# Antibody Fv design against an Ada metal-binding domain

The target was an Ada DNA repair metal-binding domain-containing protein from Hyphomicrobiales, possibly a single domain of a longer chain.

Target sequence: MSKSPANLHRALDEAACWQAVQTRDKTADGQFWYGVRTTGVFCRPHCPSRPARRENVTFHATRAEAIEAGYRPCKRCKPDDERR

Starting Fv: VH: QVQLVQSGAEVKKPGASVKVSCETSGYTFTDSASSWVRQAPGHGLEWMGWIFPIDGDTNYAQKLQGRVTMTTDTSTSTAYMELRSLRSDDTAVYYCARSGDQSLNMDYWGQGTLVTVSS VL: DIQMTQSPSSVSASVGDRVTITCRASQGIKFFLAWFQHKPGKAPKLLIYAADVLQSGVPSRFSGSGSGTDFTLTISSLQPEDFATYYCQQTSGKTGTFGQGTRLEIK

In silico complex, binder last:
Amino acid sequence: MSKSPANLHRALDEAACWQAVQTRDKTADGQFWYGVRTTGVFCRPHCPSRPARRENVTFHATRAEAIEAGYRPCKRCKPDDERR
Amino acid sequence: QVQLVQSGAEVKKPGASVKVSCETSGYTFTDSASSWVRQAPGHGLEWMGWIFPIDGDTNYAQKLQGRVTMTTDTSTSTAYMELRSLRSDDTAVYYCARSGDQSLNMDYWGQGTLVTVSS
Amino acid sequence: DIQMTQSPSSVSASVGDRVTITCRASQGIKFFLAWFQHKPGKAPKLLIYAADVLQSGVPSRFSGSGSGTDFTLTISSLQPEDFATYYCQQTSGKTGTFGQGTRLEIK
């Protein structure tokens, strides 16, 4: 029986997360979200927005963590939309 | 070249409404939020709210809730701010600003619109 | 709403001086902080966003620092054109509250 990511306080592998963002890897959807400090939004890994610089990106295991960090949901990839 | 051009100065009586327009050019209107900021004489900048034209999402300053409405017309790339039930302390210069690339960072501003509320 | 408190309310300084202006948030806002310059008769001008990112076209004598609740705008060598009022703005979450402003007067 696997545990859901939302019930684990796990450390994210940031190199793997960054690779998923750079390649817009849709298979990573729901595994993490990323915040962009220069725009103030958080996104799904496969967001079609222009790539951010790595230095401006933070990774979050849950949407709640991204929201608590002060990020708004991106209007393009709609990471707050729970339909999946 | 990014431009934001606002409607002209207005004089209103207490209790009336005002609607300020902000016609934009030089960027894709739906890629950015439009923000509104005012400055009363002798006072600092006061954030009023923002609107995202792409979905109509808005957020207003708590003190203005119930009195302000922000709208857009994407066919004319124009943002609007309507303030109702005007009081004398609503006398201010009203600015629109672009917040680029989904951000709330107001990088380009309109020239300002003076609204005077007097009896 | 998050309140932003600036200090000092005003400062008088000479050309060439190093000037610092501070901004304190009523709660943690991480790096969601912008700085603006406002001159009479003109629209405000964005200087810095995300606490320390210099806006394109802004002179490098302007810099920002801080995170959490305490933020600083620094002008490393004051120029005559830097006479203005300066505002911080929090951009955390969905609001955009300004500080009350700091007037910089040049002697």
């Amino acid at each position: 029986m696997s545990k859901s990511p939302a019930n684990l306080h796990r450390a994210l592998d940031e190199a793997a997360c960054w690779q998923a963002v750079q390649t817009r890897d849709k298979t990573a959807d729901g595994q993490f979200w990323y915040g962009v400090r220069t725009t103030g939004v958080f996104c799904r890994p496969h967001c079609p927005s222009r790539p951010a610089r790595r230095e401006n990106v933070t990774f979050h295991a849950t949407r709640a963590e991204a929201i608590e960090a002060g990020y708004r949901p991106c209007k393009r990839c709609k990471p707050d939309d729970e339909r999946r | 070249q990014v431009q934001l051009v606002q409607s002209g100065a207005e004089v209103k009586k207490p209790g009336a409404s005002v609607k300020v327009s902000c016609e934009t050019s030089g960027y894709t209107f739906t890629d950015s939020a439009s923000s509104w900021v005012r400055q009363a004489p002798g006072h600092g900048l006061e954030w009023m709210g923002w609107i995202f034209p792409i979905d109509g999402d808005t957020n207003y300053a708590q003190k203005l809730q119930g009195r302000v409405t922000m709208t857009t017309d994407t066919s004319t790339s124009t943002a609007y701010m309507e303030l109702r039930s005007l009081r004398s302390d609503d006398t201010a210069v009203y600015y629109c600003a672009r917040s680029g690339d989904q951000s709330l960072n107001m990088d380009y501003w309109g020239q300002g619109t003076l609204v005077t509320v007097s009896s | 709403d998050i309140q932003m408190t600036q200090s000092p309310s005003s400062v008088s300084a000479s050309v060439g001086d190093r000037v610092t202006i501070t901004c304190r948030a009523s709660q943690g806002i991480k790096f969601f902080l912008a700085w603006f310059q406002h001159k009479p008769g003109k629209a405000p001008k964005l200087l810095i966003y995300a606490a320390d990112v210099l806006q394109s076209g802004v002179p490098s004598r302007f810099s920002g620092s801080g995170s959490g609740t305490d933020f600083t705008l620094t002008i490393s060598s004051l120029q005559p054109e830097d006479f203005a009022t300066y505002y911080c703005q929090q951009t955390s979450g969905k609001t955009g509250t300004f500080g009350q402003g700091t007037r910089l007067e040049i002697k």

The site comprised two stretches of the target, Arg37 to Val41 and Glu68 to Arg76. It was mostly loop, with a little strand and helix, and was rich in positive charge. In the starting design, VH CDR-H2 gathered around target Lys75, CDR-H3 reached both stretches, and VL lay against Arg37, Thr38 and Ala69 to Tyr71.

All structures and binding changes here came from a model's predictions, not from measurements. Residues are numbered sequentially along each chain, without a standard antibody scheme.

## 1. VH p.Gly100Lys, VL p.Ile29Val and VL p.Val53Thr

Predicted affinity was higher than for the starting design, and this mutant became the best design so far. Its contacts did not explain the gain. VH Lys100 sat near the like charge of target Arg50, VL position 29 made no steady contact before or after, and VL Thr53 gave up the valine's faint touch on target Arg37 and Thr38. VL Gly93 also lost its backbone hydrogen bond with target Gly70. All three mutations were carried forward, and none could be credited individually.

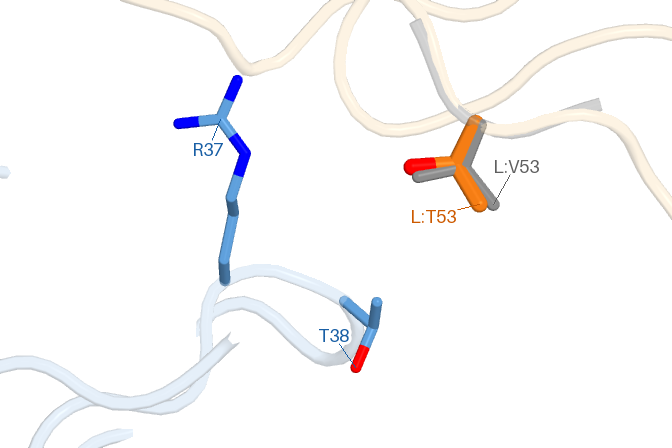
VL p.Val53Thr beside target Arg37 and Thr38, with the old side chain in gray, the new one in orange and target residues in blue. These views use one predicted model apiece and draw its polar contacts as dashes; a bond that most other predictions lack is treated as absent in the text.

## 2. VH p.Asp101Tyr

This mutant underperformed the best design so far in silico and was dropped. Asp101, in CDR-H3, had only grazed target Thr39, and tyrosine merely brushed Thr39 and Arg50. The swap may have sacrificed a helpful negative charge near a basic surface without adding firm packing.

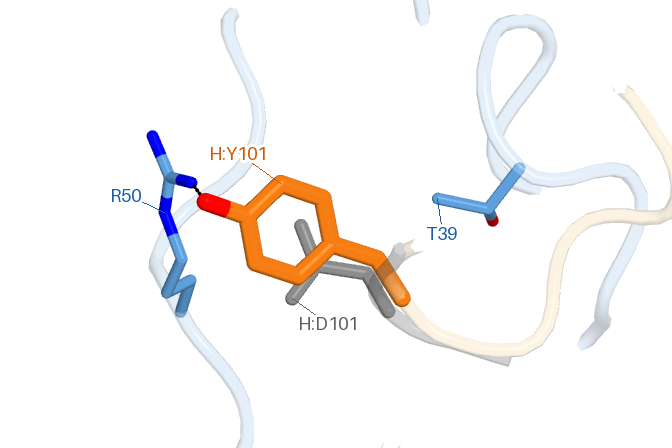
VH p.Asp101Tyr with target Thr39 and Arg50.

## 3. VL p.Lys30Arg

By the model, arginine at this CDR-L1 position made the Fv less likely to bind, so lysine stayed. Both residues packed against target Ala69, and arginine added a hydrogen bond to its backbone. The contacts offered no reason for the decline.

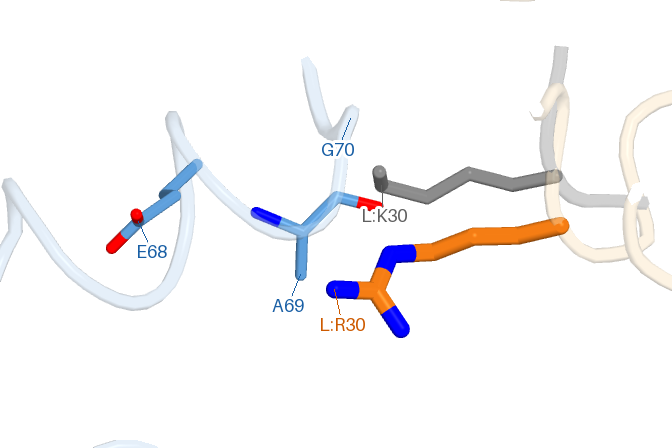
VL p.Lys30Arg with target Glu68, Ala69 and Gly70.

## 4. VH p.Asp57Glu

Predicted affinity was essentially unchanged, and the mutation was not kept. Either acid at this CDR-H2 position formed a salt bridge with target Lys75. The flexible lysine could presumably accommodate a slightly longer partner.

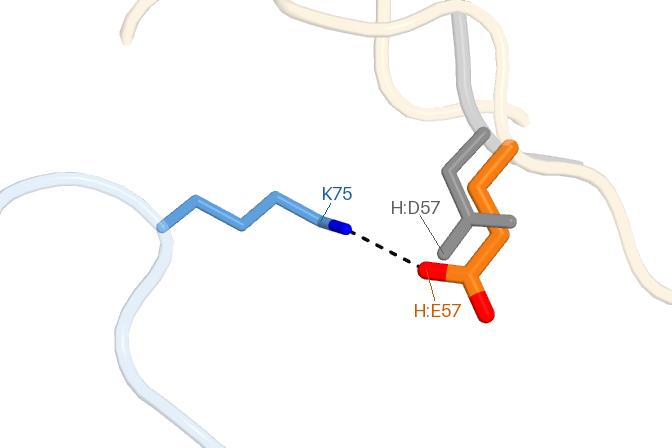
VH p.Asp57Glu with target Lys75.

## 5. VH p.Ser103Thr

The mutant fell far below the best design so far in silico and was discarded. Threonine packed against target Thr39, just as serine had in CDR-H3. The contact itself did not explain the drop, though a branched side chain may have been awkward where the loop ran close to the target.

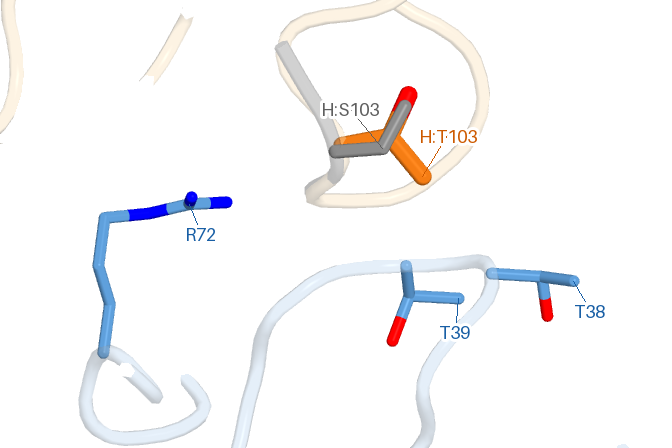
VH p.Ser103Thr with target Thr38, Thr39 and Arg72.

## 6. VH p.Ile54Leu, VH p.Gln102Glu and VL p.Lys30Asn

Together these mutations lowered predicted affinity, and none was retained. VH Leu54 lost the isoleucine's packing on target Lys75. VH Glu102 preserved the glutamine's hydrogen bonds to target Arg72 and Lys75 and its packing on Cys74 and Lys75, while also reaching Val41. VL Asn30 traded packing on target Ala69 for a hydrogen bond to its backbone.

Elsewhere, VL Gly93 gained hydrogen bonds with target Gly70 and Arg72, and VL Lys94 packed against Arg72. The lost packing may have outweighed these additions, but the effects could not be separated.

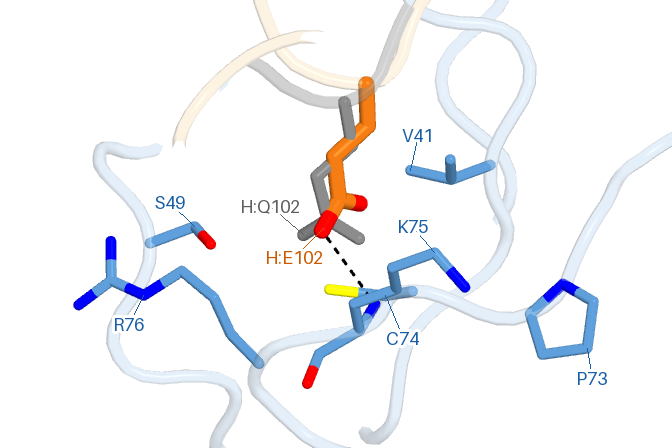
VH p.Gln102Glu with target Val41, Ser49, Pro73, Cys74, Lys75 and Arg76.

## 7. VH p.Ile54Asp

The model rated this mutant much less likely to bind, and isoleucine remained. Ile54 had rested against target Lys75, whereas the mutant could not be placed reliably on the target. An acid might seem a natural partner for lysine, but VH Asp55 and Asp57 already filled that role. Position 54 probably served to cover the lysine's hydrocarbon stem.

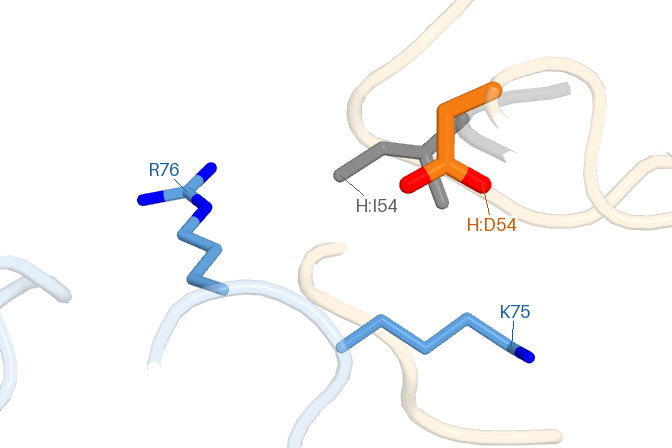
VH p.Ile54Asp with target Lys75 and Arg76.

## 8. VH p.Phe52Lys, VH p.Ser103Lys and VH p.Leu104Gln

Predicted affinity was far lower, and the set was rejected. The original residues had packed against target Lys75, Thr39 and Arg72, respectively. No dependable complex emerged for the mutant, so its contacts were unknown. Replacing hydrophobic side chains while adding positive charge near a basic site was a plausible cause, though no single mutation could be blamed.

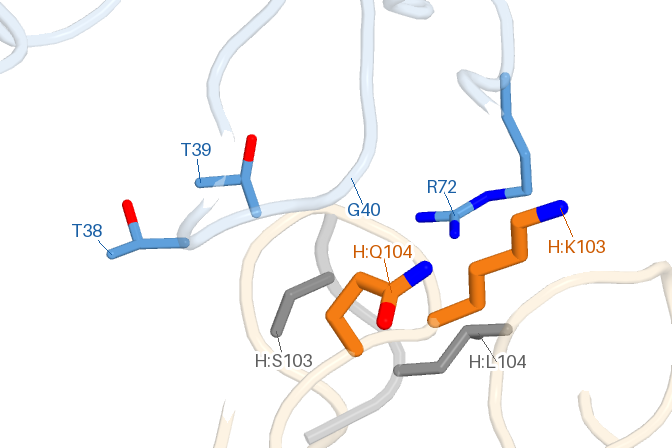
VH p.Ser103Lys and p.Leu104Gln laid onto the earlier design's pose, with target Thr38, Thr39, Gly40 and Arg72.

## 9. VH p.Asp101Glu, VH p.Gln102Glu and VL p.Lys30Arg

This combination underperformed by a wide margin in silico and was set aside. VH Glu101 lost the aspartate's light touch on target Thr39. VH Glu102 kept the glutamine's contacts and added a hydrogen bond to the backbone of target Arg76, while VL Arg30 again bonded to the backbone of target Ala69. The arginine had been unfavorable alone and may have contributed, but the contacts did not account for so large a fall.

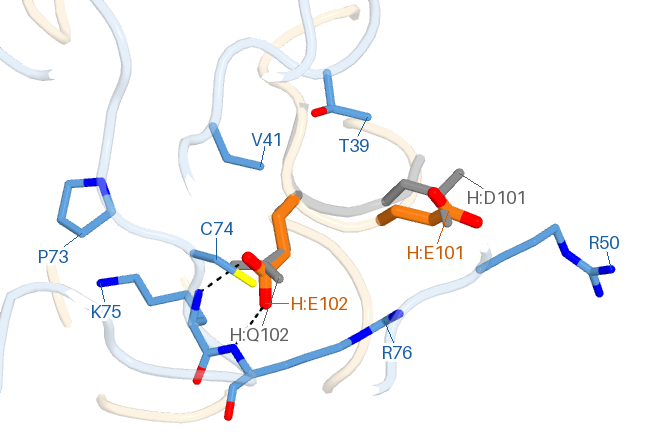
VH p.Gln102Glu and p.Asp101Glu with target Thr39, Val41, Arg50, Pro73, Cys74, Lys75 and Arg76.

## 10. VH p.Asp107Ala

With alanine here, the Fv was more likely to bind by the model, making it the new best design so far. Neither residue at this position, near the base of CDR-H3, steadily contacted the target. Elsewhere, VH Asp101 came to pack against target Thr39, and VL Phe32 lost its packing on target Gly40. The benefit was probably indirect, perhaps through a shift in how the loop sat.

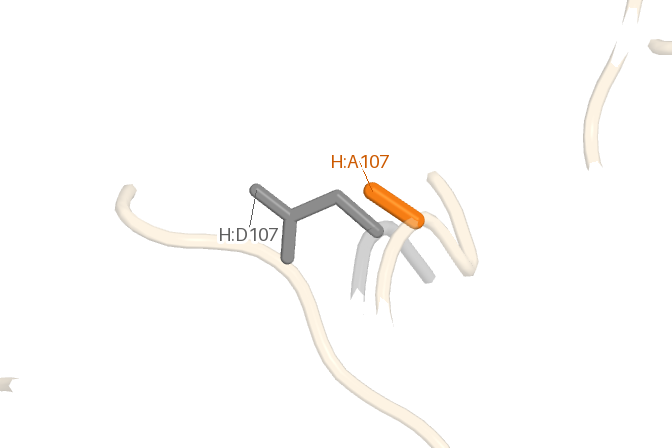
VH p.Asp107Ala, with no target residue near enough to be drawn.

## 11. VH p.Asp31Tyr

The mutant outperformed the best design so far in silico and replaced it. In CDR-H1, Asp31 had formed a salt bridge with target Arg76, whereas tyrosine packed against both Lys75 and Arg76. An aromatic ring can lie along long basic side chains and interact with their charges, which may have been worth more than the ion pair.

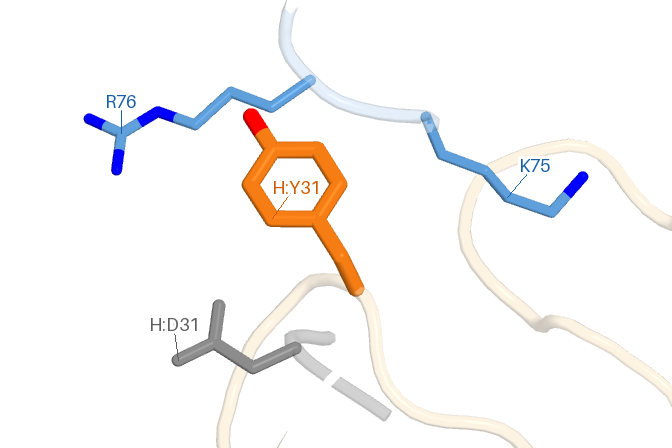
VH p.Asp31Tyr with target Lys75 and Arg76.

## 12. VH p.Phe52Lys, VH p.Leu104Arg and VL p.Lys94Tyr

By the model, binding became far less likely, and these mutations were not adopted. VH Phe52 had packed against target Lys75 and VH Leu104 against target Arg72, while VL Lys94 had no steady contact. The mutant's placement was too uncertain to interpret. Both VH mutations put a positive charge where a hydrophobic group had met a basic residue, so repulsion and lost packing were possible causes.

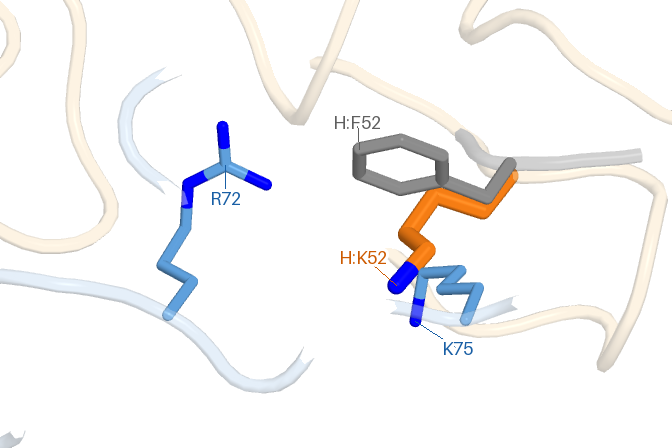
VH p.Phe52Lys laid onto the earlier design's pose, with target Arg72 and Lys75.

## 13. VL p.Ala50Asp

Predicted affinity dropped sharply, so alanine was retained. The backbone of Ala50, in CDR-L2, had accepted a hydrogen bond from target Arg37, and the mutant yielded no trustworthy pose. Aspartate may have been too large or too polar for this close approach, especially with VL Asp52 already paired with that arginine.

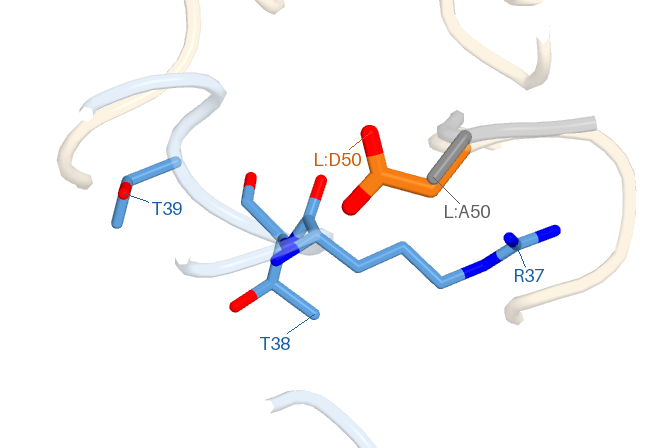
VL p.Ala50Asp laid onto the earlier design's pose, with target Arg37, Thr38 and Thr39.

## 14. VH p.Asp57Glu, VH p.Asp101Tyr and VL p.Gln55Glu

In silico, this mutant was level with the best design so far, which stayed in place. VH Glu57 kept the salt bridge with target Lys75, and VL position 55 had no steady contact either way. VH Tyr101 exchanged packing on target Thr39 for packing and a hydrogen bond with Ser49, while VH Ser103 lost its backbone hydrogen bond with Thr39. These changes may have offset each other. Tyr101 had been unfavorable in mutant 2, so its effect possibly depended on the surrounding sequence.

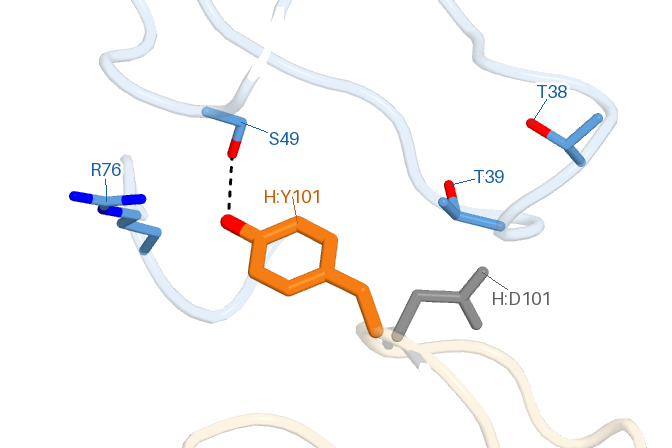
VH p.Asp101Tyr with target Thr38, Thr39, Ser49 and Arg76.

## 15. VL p.Lys30His

Histidine left predicted affinity about where it was and was not carried forward. Lysine in this design packed against target Ala69 and hydrogen-bonded to the backbone of Glu68. Histidine did both and also bonded to the Ala69 backbone. As with arginine, that extra bond brought no evident gain.

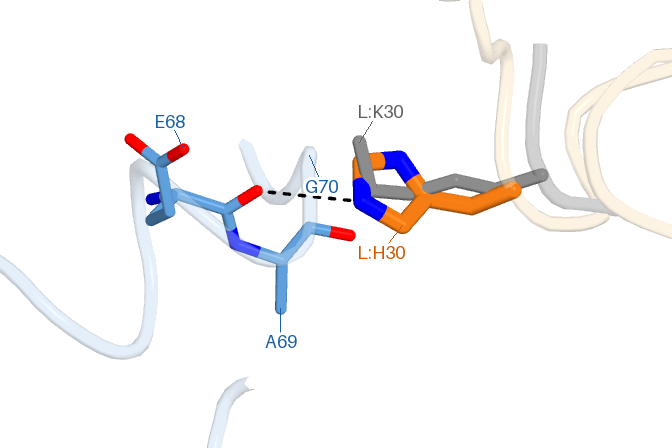
VL p.Lys30His with target Glu68, Ala69 and Gly70.

## 16. VH p.Phe52Leu

Leucine underperformed phenylalanine heavily in silico and was rejected. It still packed against target Lys75, and VH Asn105 even gained a hydrogen bond to the backbone of target Thr38. Hydrophobicity alone therefore seemed insufficient. The ring may have supplied a broader surface or a cation–π interaction, consistent with the poor predictions for both mutants carrying VH Lys52.

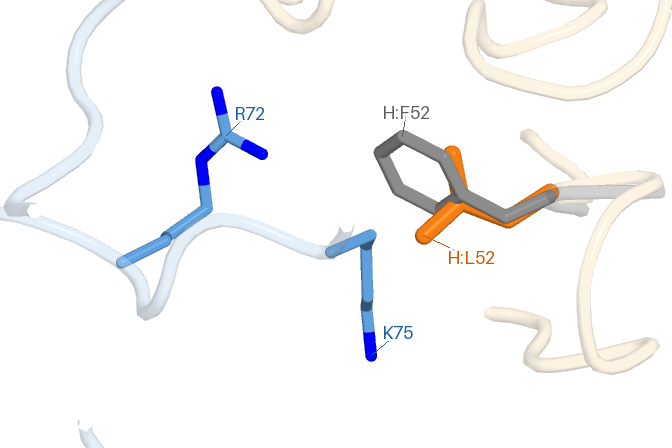
VH p.Phe52Leu with target Arg72 and Lys75.

## Final design and what the target favored

The best design overall was mutant 11, which carried VH p.Asp31Tyr, p.Gly100Lys and p.Asp107Ala, with VL p.Ile29Val and p.Val53Thr. Its predicted affinity was far higher than the starting design's, and its interface was modelled with confidence.

Final Fv: VH: QVQLVQSGAEVKKPGASVKVSCETSGYTFTYSASSWVRQAPGHGLEWMGWIFPIDGDTNYAQKLQGRVTMTTDTSTSTAYMELRSLRSDDTAVYYCARSKDQSLNMAYWGQGTLVTVSS VL: DIQMTQSPSSVSASVGDRVTITCRASQGVKFFLAWFQHKPGKAPKLLIYAADTLQSGVPSRFSGSGSGTDFTLTISSLQPEDFATYYCQQTSGKTGTFGQGTRLEIK

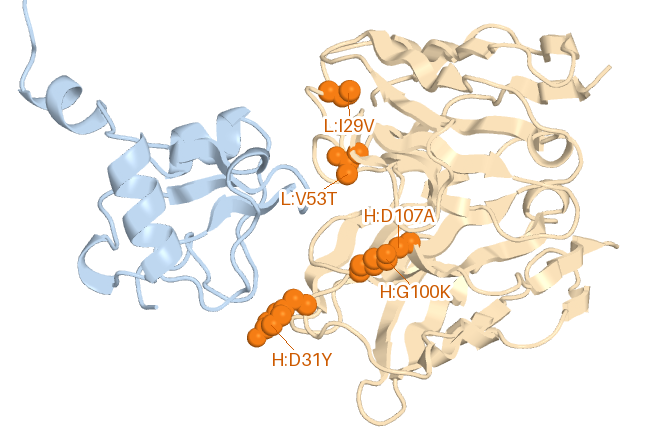
The final complex, with the target in pale blue, the binder in pale orange and side chains that differ from the start as orange spheres.

The predictions favored enclosing target Lys75 with both packing and charge: aromatic rings at VH 31 and 52, isoleucine at VH 54, and acids at VH 55 and 57, where glutamate also served at 57. In CDR-H3, they favored a small serine at VH 103 against target Thr39 and alanine over aspartate at VH 107. VH Gln102 hydrogen-bonded to target Arg72 and Lys75, and VH Leu104 packed against Arg72, though neither was changed alone.

In VL, the predictions favored a small Ala50 beside target Arg37, and lysine or histidine at position 30 against target Ala69. VL Phe31, Phe32, Tyr49 and Asp52 completed the interface but were never varied.

The predictions argued against placing acids at the close contacts of VH 54 and VL 50, despite the site's positive charge, and against losing the ring at VH 52 or enlarging VH 103. Combinations that put basic residues in place of VH packing residues also fared poorly, and extra hydrogen bonds did not reliably raise predicted affinity.